The target is a bacterial arsenate reductase.

Target sequence: MAKITIYHKPTCSTCREAIGLLKDSGESFTAINYYEQPFDKKRLKALLNKAGLSPKDVLRTKEDVYKELGLAKKTLTDDELIELMVKHPDLIQRPLVEKGDEAILARPAESIKKLL

Starting binder sequence: SEDAIIDNIIEQAKEDYKRKLREELGSDSPIIEYEINNVSDDDMDKGTMETYLRNQGYSDDMIKRVMDRYEKKLQ

Structure prediction before any mutation:
């Protein structure tokens, strides 16, 4: 039985809603606060590949760190973006959810139902 | 002005959300306490904001005006 893992930020309302849907489903799951248990490059890259998402697809552009690094003016490779996301968790869109060979960005939270 | 009223509603909503987070998550973790004090605009998504406004009893017209302004902040 494939276990569900949700990578979240506890203060994020979309994450809280997605966790609520997981609890209501009765499925066993693990919640990882990726600010306390950070991604490394290998894990984040694998997770995004599993979801069929590029780093740009999950890049948060409204954050202070995005502006401070001047990312709007740069052309960065996927690997460079992943390195920045690992260093700066605020750049990572959440929640990211995986089950076995599947993964999604659960935004809106209701899309988590695809894994249930 | 209407803009000031809408901004005050949004700010009150954010403060109420922080209070809710303190009640639900507690403050035993310095990381969690830091995150609560630094809630960003998209930590409180548009659906959560709209539900808050309906629970506060705002009219459909006021909700639409607040949501139009709030959604611009999220873009």
């Amino acid at each position: 039985m494939a276990k569900i893992t949700i990578y979240h930020k506890p203060t994020c309302s979309t994450c809280r809603e997605a966790i609520g849907l997981l609890k209501d489903s009765g499925e066993s799951f693990t919640a990882i606060n990726y600010y306390e248990q950070p991604f490394d490059k290998k894990r984040l890259k694998a997770l995004l590949n599993k979801a069929g998402l590029s780093p740009k697809d999950v890049l948060r552009t409204k954050e202070d760190v995005y502006k401070e690094l001047g990312l709007a003016k740069k052309t960065l490779t996927d690997d460079e973006l992943i390195e920045l996301m690992v260093k700066h968790p605020d750049l990572i869109q959440r929640p990211l959810v995986e089950k076995g060979d599947e993964a999604i960005l659960a935004r809106p939270a209701e899309s988590i139902k695809k894994l249930l | 002005s209407e803009d000031a009223i809408i901004d005050n509603i949004i700010e009150q909503a954010k403060e109420d959300y922080k209070r809710k987070l303190r009640e639900e998550l507690g403050s035993d973790s310095p990381i969690i306490e830091y995150e609560i004090n630094n809630v960003s605009d998209d930590d409180m998504d548009k659906g959560t904001m709209e539900t808050y406004l309906r629970n506060q009893g705002y009219s459909d017209d006021m909700i639409k005006r607040v949501m139009d302004r709030y959604e611009k902040k999220l873009q």

All structures here are computed predictions, and all outcomes come from scoring their interfaces rather than from measurement.

Problem: Binder L21 rests against target T11 and R16, while binder D45 hydrogen-bonds to target S13 and T14, close to the like-charged E17. What do L21Y and D45K do together?

Solution: The calculation disfavors the variant, and the starting design remains the incumbent, the best design so far. The new side chains cannot be placed reliably, and neither edit can be singled out as the cause.

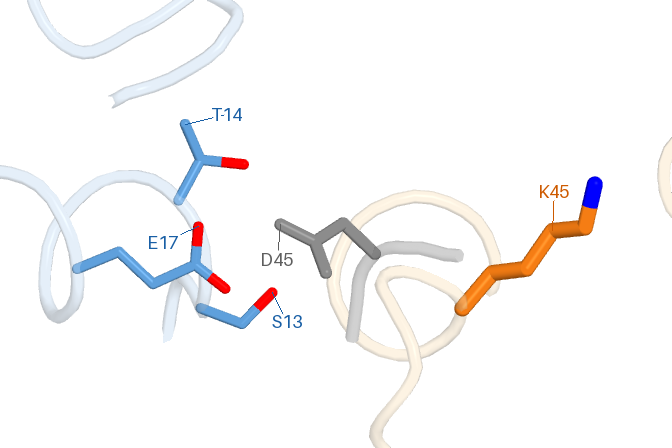
D45K beside target S13, T14 and E17, with the old side chain in gray, the new one in orange and target residues in blue. Each close-up shows one of several predicted models, with close polar atoms joined by dashes; the text goes by what most predictions agree on, which may be fewer bonds.

Problem: On the binder's first helix, K20 grazes target R16 and E24 forms a salt bridge with it. How does a variant with K20R and E24K fare?

Solution: Predicted affinity is lower, so the incumbent stays. The pose is uncertain, but two positive side chains beside the target's arginine plausibly repel it.

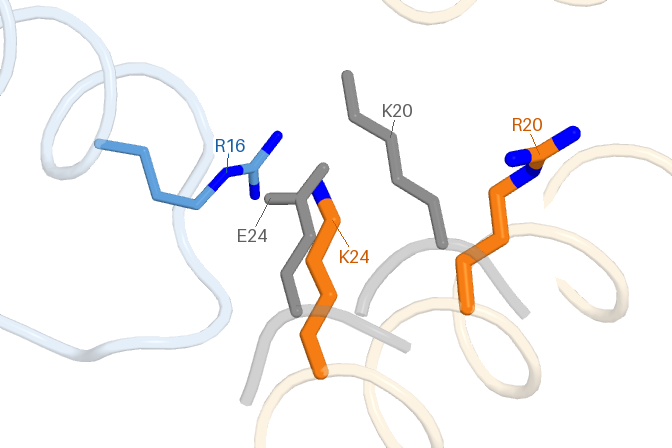
E24K and K20R with target R16.

Problem: Binder loop residue D43 forms salt bridges with target K9 and R94, hydrogen-bonds to T11 and S13, and touches C12. Binder D45 hydrogen-bonds to target S13 and T14. What follows from D43K with D45H?

Solution: The pair is predicted to impair binding and is dropped. No dependable pose emerges. A lysine between two positive target residues is a likely liability, although the histidine may also contribute.

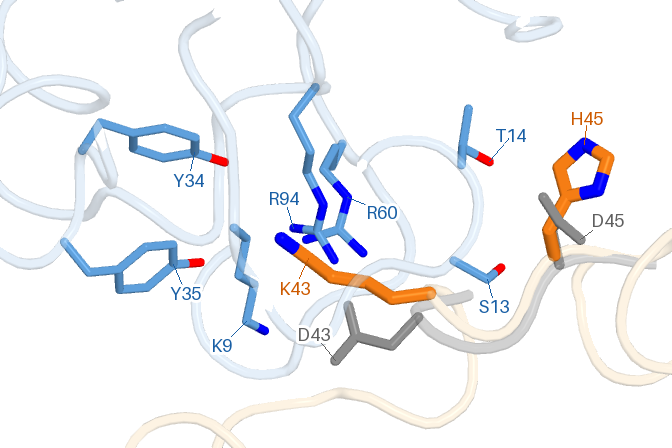
D43K and D45H, laid onto the earlier design's pose, with target K9, S13, T14, Y34, Y35, R60 and R94.

Problem: What if the only edit is D43Y, replacing the aspartate that bridges target K9 and R94?

Solution: This variant is inferior to the incumbent by the score. Its contacts are unresolved, but a bulky, neutral ring probably cannot stand in for a compact carboxylate among positive charges and hydrogen-bond donors.

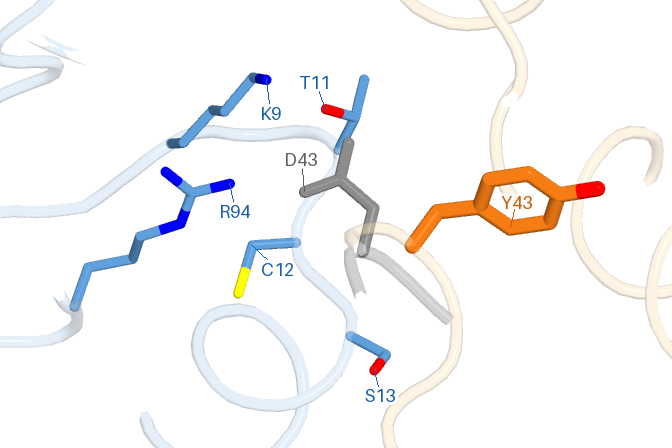
D43Y with target K9, T11, C12, S13 and R94.

Problem: Binder E24 pairs with target R16. Binder loop residue D42 forms salt bridges with target R60 and R94 but also lies near the acidic E63. What is the effect of E24Q with D42S?

Solution: The edits are predicted to be about neutral and are not kept. This hints that neither charge is essential, although without a trustworthy pose the contacts cannot explain the result.

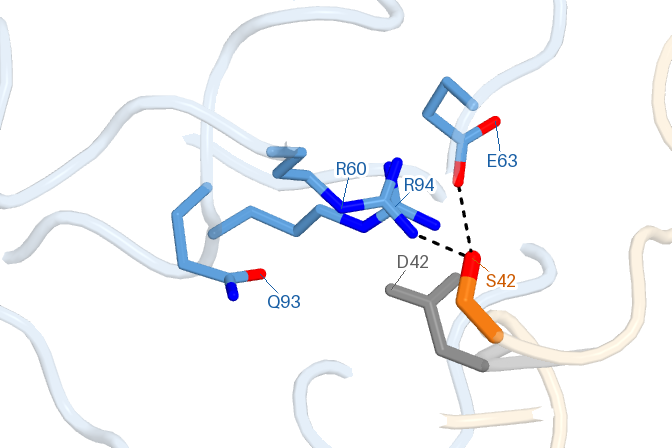
D42S with target R60, E63, Q93 and R94.

Problem: How does E24K fare alone, reversing the charge of the binder's salt-bridge partner for target R16?

Solution: It is predicted to be deleterious, and the incumbent stands. The lysine's placement is uncertain. Since the variant with glutamine here is tolerated, repulsion from target R16 is a likelier cause than loss of the bridge.

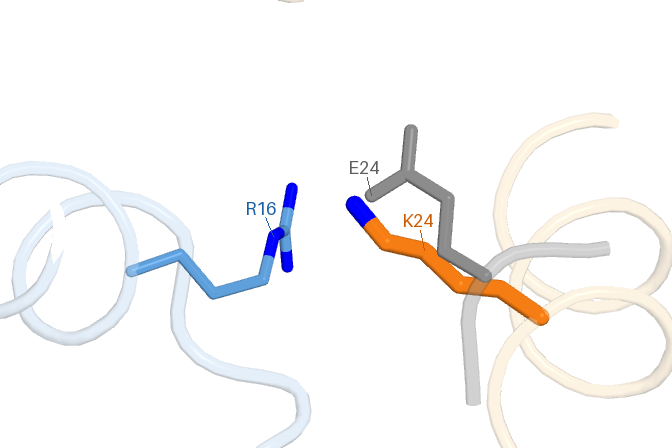
E24K with target R16.

Problem: I31, on the binder's second helix, lies against target E36. What does I31Y do?

Solution: Predicted affinity is about the same, and isoleucine stays. The model does not settle where the tyrosine sits, so it offers no structural explanation.

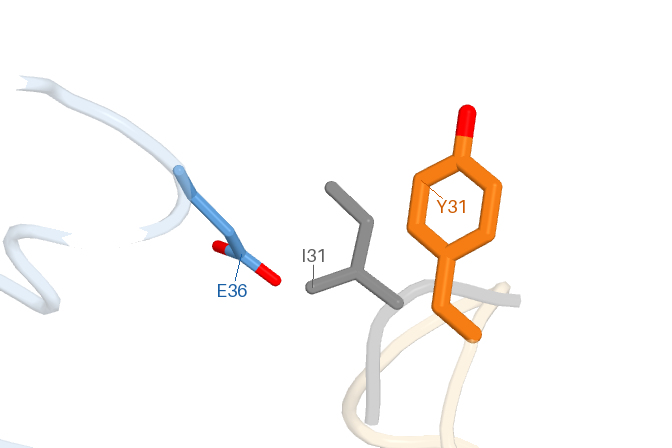
I31Y with target E36.

Problem: Y17, on the binder's first helix, hydrogen-bonds to the backbone of target T11 and S13 and leans on S13. What comes of Y17I?

Solution: The edit is disfavored by the calculation and left behind. There is no reliable pose, but isoleucine lacks tyrosine's reach and hydroxyl, so those hydrogen bonds are presumably lost.

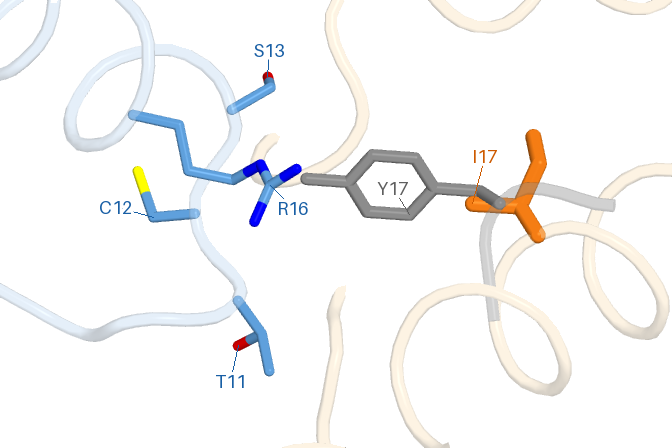
Y17I with target T11, C12, S13 and R16.

Problem: Binder D45 hydrogen-bonds to target S13 and T14, with its negative charge near target E17. What happens with D45R alone?

Solution: Predicted affinity falls below the incumbent's, and the bound arrangement is unclear. Arginine could in principle pair with target E17, but it may be too long to keep the close hydrogen bonds. The losing variants with lysine or histidine here fit that reading, though each carries a second edit.

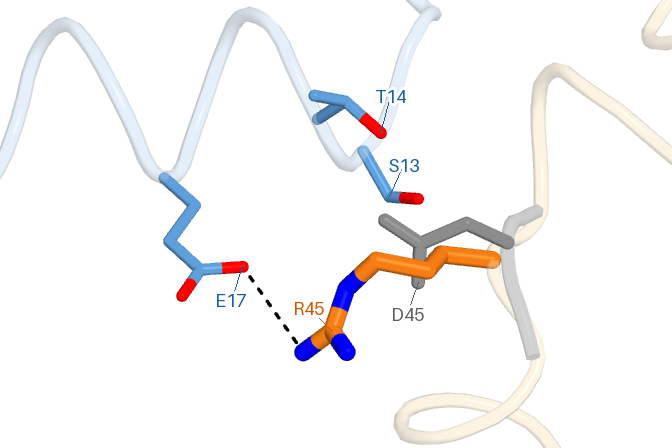
D45R with target S13, T14 and E17.

Problem: Binder E24 bridges to target R16, and binder D43 to target K9 and R94. How do E24Q and D43L compare with the incumbent?

Solution: By the score they are inferior, and neither is kept. No pose is well supported. Because E24Q also appears in a neutral variant, suspicion falls on D43L: leucine resembles aspartate in shape, but its side chain makes neither salt bridges nor hydrogen bonds.

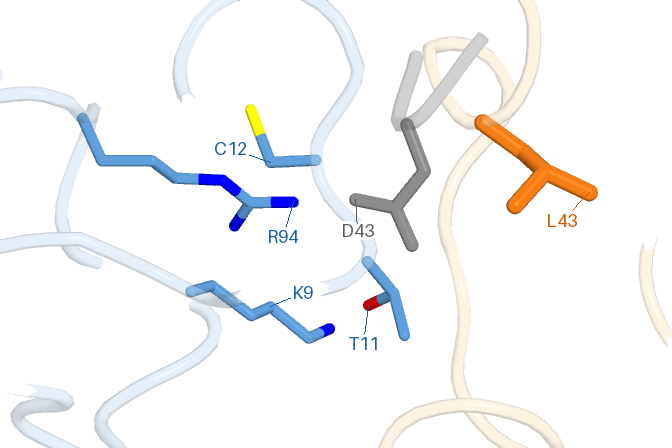
D43L with target K9, T11, C12 and R94.

Problem: I32, on the binder's second helix, touches target P10, and binder D45 hydrogen-bonds to target S13 and T14 near E17. What do I32D and D45N bring?

Solution: The calculation favors the variant, which becomes the incumbent with both edits. Binder N45 keeps the old hydrogen bonds and adds one to target E17, while binder D32 sits near the like-charged target E36. Neighboring contacts shift: binder I31 moves from target E36 to P10, binder L25 leaves P10, and binder E35 leaves target Y35 and approaches E36. Trading repulsion for a hydrogen bond at position 45 is the likely benefit, but no variant isolates it.

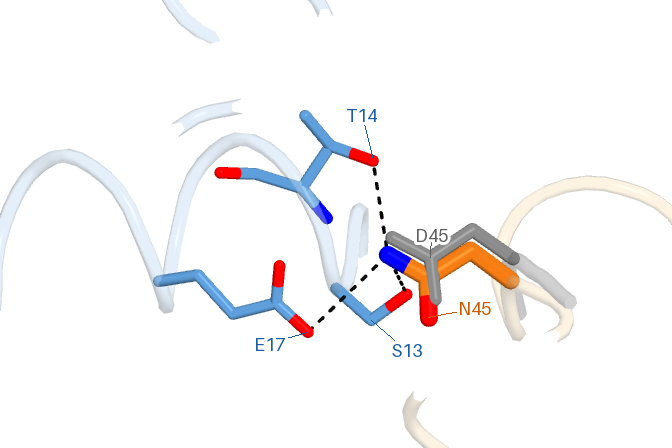
D45N with target S13, T14 and E17.

Problem: P30, on the binder's second helix, contacts target P10, and T48, on its third, hydrogen-bonds to target S13. What is the result of P30K with T48N?

Solution: Together they are predicted to impair binding, so the incumbent holds. The new contacts are unresolved. Losing proline's rigidity or threonine's hydroxyl could matter, and the two effects cannot be separated.

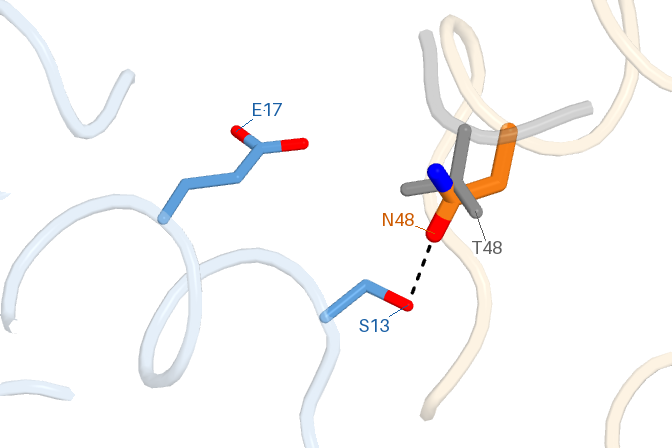
T48N with target S13 and E17.

Problem: Binder E24 pairs with target R16, and L74, on the binder's fourth helix, hydrogen-bonds through its backbone to target K62. What about E24M with L74I?

Solution: The calculation has no real preference, and the incumbent stays. Binder M24 lies against target R16, while binder I74 makes no lasting contact. Packing along the arginine may compensate for the salt bridge, again suggesting that position 24 need not be acidic.

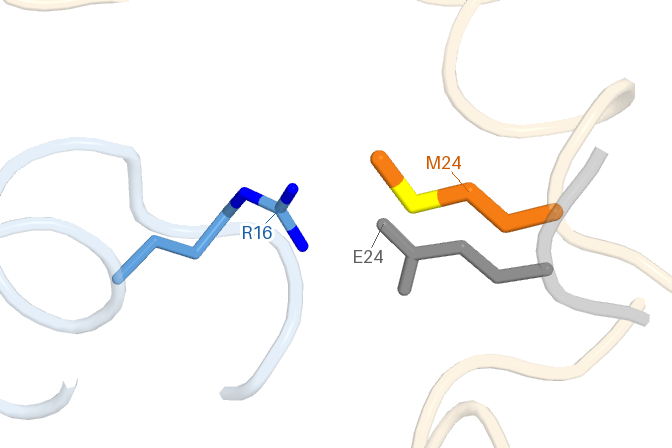
E24M with target R16.

Problem: Binder D32 sits near the negative charge of target E36. What does D32M change?

Solution: The edit is predicted to be neutral and is not adopted. Binder M32 reaches target P10, and binder E35 is no longer close to target E36. However, binder I31 loses its packing with target P10, as does binder D43 with target K9, so gains and losses may cancel.

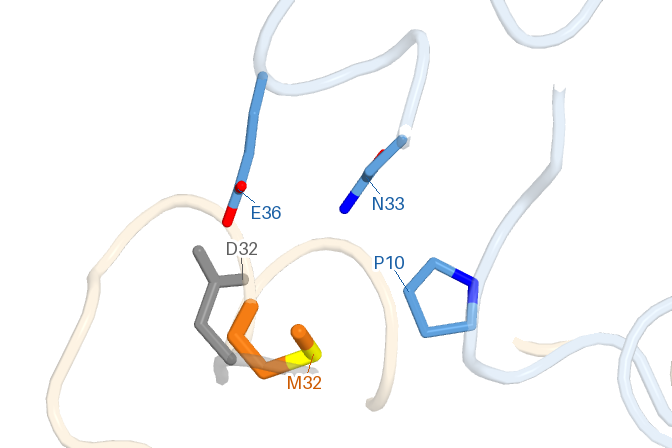
D32M, with the old binder laid onto the new pose, beside target P10, N33 and E36.

Problem: Binder loop residue V39 touches target T11, while G47, on the binder's third helix, has no consistent partner. How do V39M and G47K fare?

Solution: Predicted affinity is much higher, and both edits enter the incumbent. Binder M39 still rests on target T11, and binder K47 forms a salt bridge with target E110. The added charge pair is an appealing explanation, but the flexible methionine may also fit better, so the credit belongs to the combination.

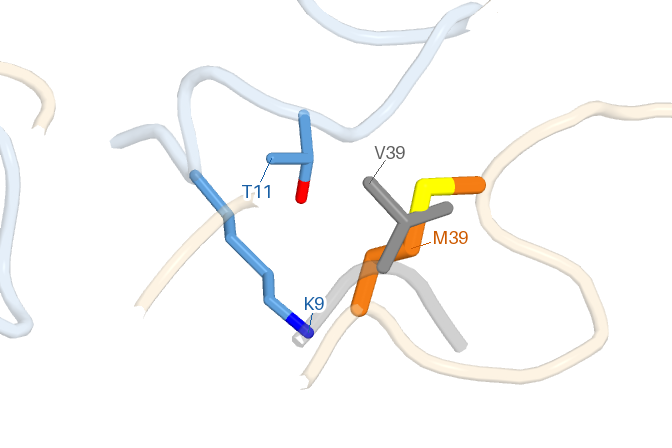
V39M with target K9 and T11.

Problem: E35, on the binder's second helix, lies close to another acid, target E36. What is the effect of E35L?

Solution: This single edit is predicted to improve binding greatly and is carried forward. Binder L35 nestles against target K9, P10 and Y35. Binder I31 gains contacts with target Y35 and E36, and binder D32 hydrogen-bonds to target N33. Leucine probably both relieves repulsion and suits the nonpolar surface formed by the proline, the aromatic ring and the lysine's carbon chain.

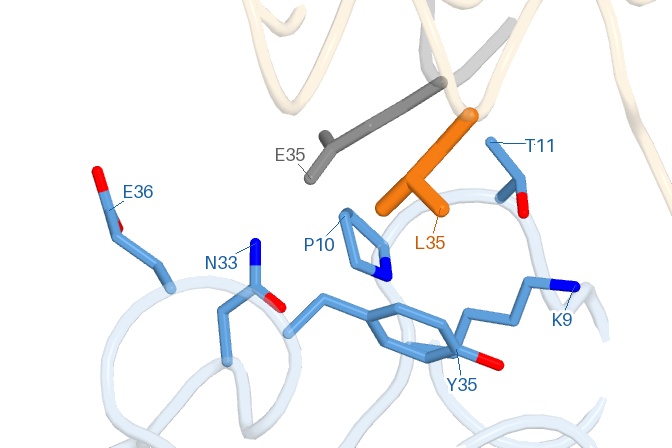
E35L with target K9, P10, T11, N33, Y35 and E36.

Problem: Binder D42 bridges target R60 and R94, and the backbone of the binder's terminal Q75 hydrogen-bonds to target K62. What follows from D42A with Q75K?

Solution: The calculation strongly disfavors the pair, and the incumbent is unchanged. The pose is unreliable. Alanine cannot form the salt bridges, and the new lysine may repel target K62. Since D42S is tolerated alongside E24Q in the starting design, lost charge alone may not explain the drop.

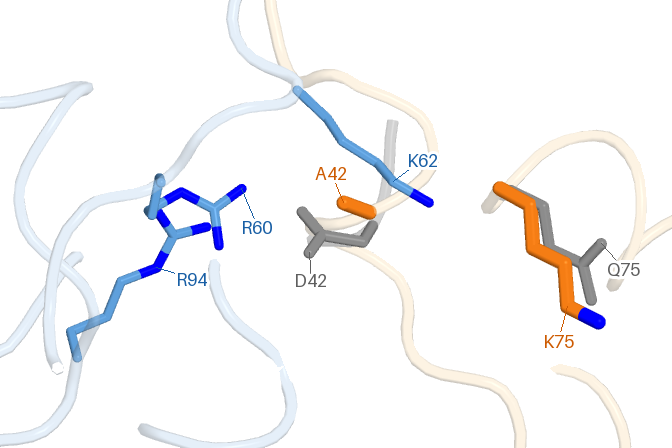
D42A and Q75K, laid onto the earlier design's pose, with target R60, K62 and R94.

Problem: Q12, on the binder's first helix, has no regular contact with the target, and binder loop residue S29 only brushes target E36. What do Q12E and S29N do?

Solution: The variant is roughly level with the incumbent by the score and is not kept. Binder E12 remains without a partner, while binder N29 hydrogen-bonds to target E36, and binder K20 is no longer near target R16. Binder D32, however, loses its bond to target N33 and nears E36, which may offset those gains.

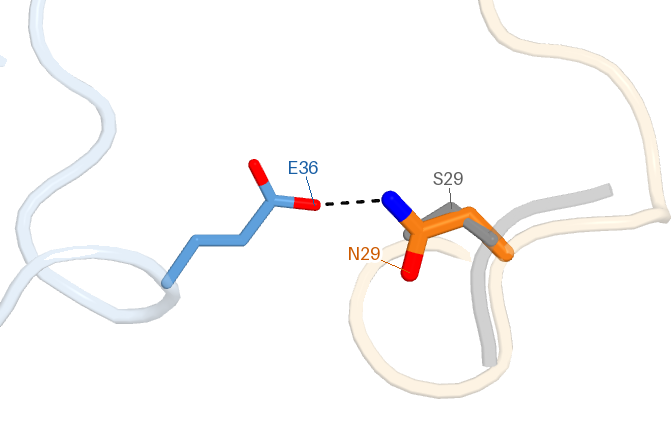
S29N with target E36.

The best design overall carries I32D, E35L, V39M, D45N and G47K. Its predicted affinity is far higher than the starting design's, and its interface is modelled with confidence.

Final binder sequence: SEDAIIDNIIEQAKEDYKRKLREELGSDSPIDEYLINNMSDDDMNKKTMETYLRNQGYSDDMIKRVMDRYEKKLQ

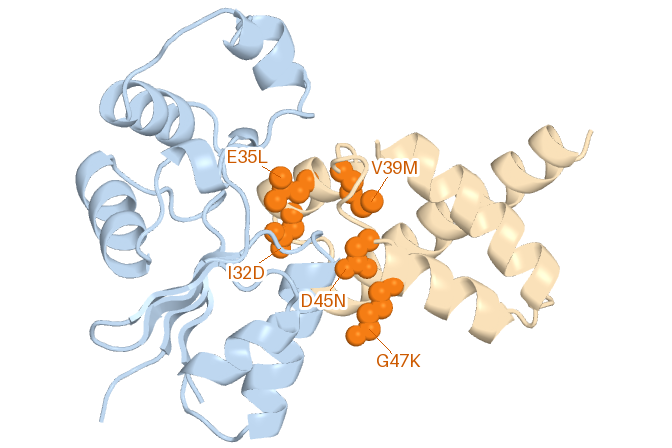
The whole final complex, with the target in pale blue, the binder in pale orange and side chains that differ from the start as orange spheres.

The predictions favor a binder whose loop meets the target stretch from K9 to T14 with short polar side chains. Aspartate is preferred at binder position 43, where it pairs with target K9 and R94 and hydrogen-bonds to T11 and S13. Asparagine appears to suit position 45, linking target S13, T14 and E17. Binder Y17 and T48 add hydrogen bonds to the same stretch, and binder D42 reaches target R60 and R94, though the need for its charge is unsettled.

Around this polar center, the calculation favors leucine at binder position 35, against target K9, P10 and Y35, the only gain traced to a single edit. It also favors the combination of methionine at 39, on target T11, and lysine at 47, opposite target E110. Binder positions 31 and 32 are more permissive, and position 24 appears to accept an acidic or neutral side chain beside target R16.

The predictions argue against a positive charge at binder position 24, long basic side chains at 45, an acid at 35, and giving up D43 or the tyrosine at 17. P30K with T48N and D42A with Q75K are also disfavored as pairs, with each edit's share unknown.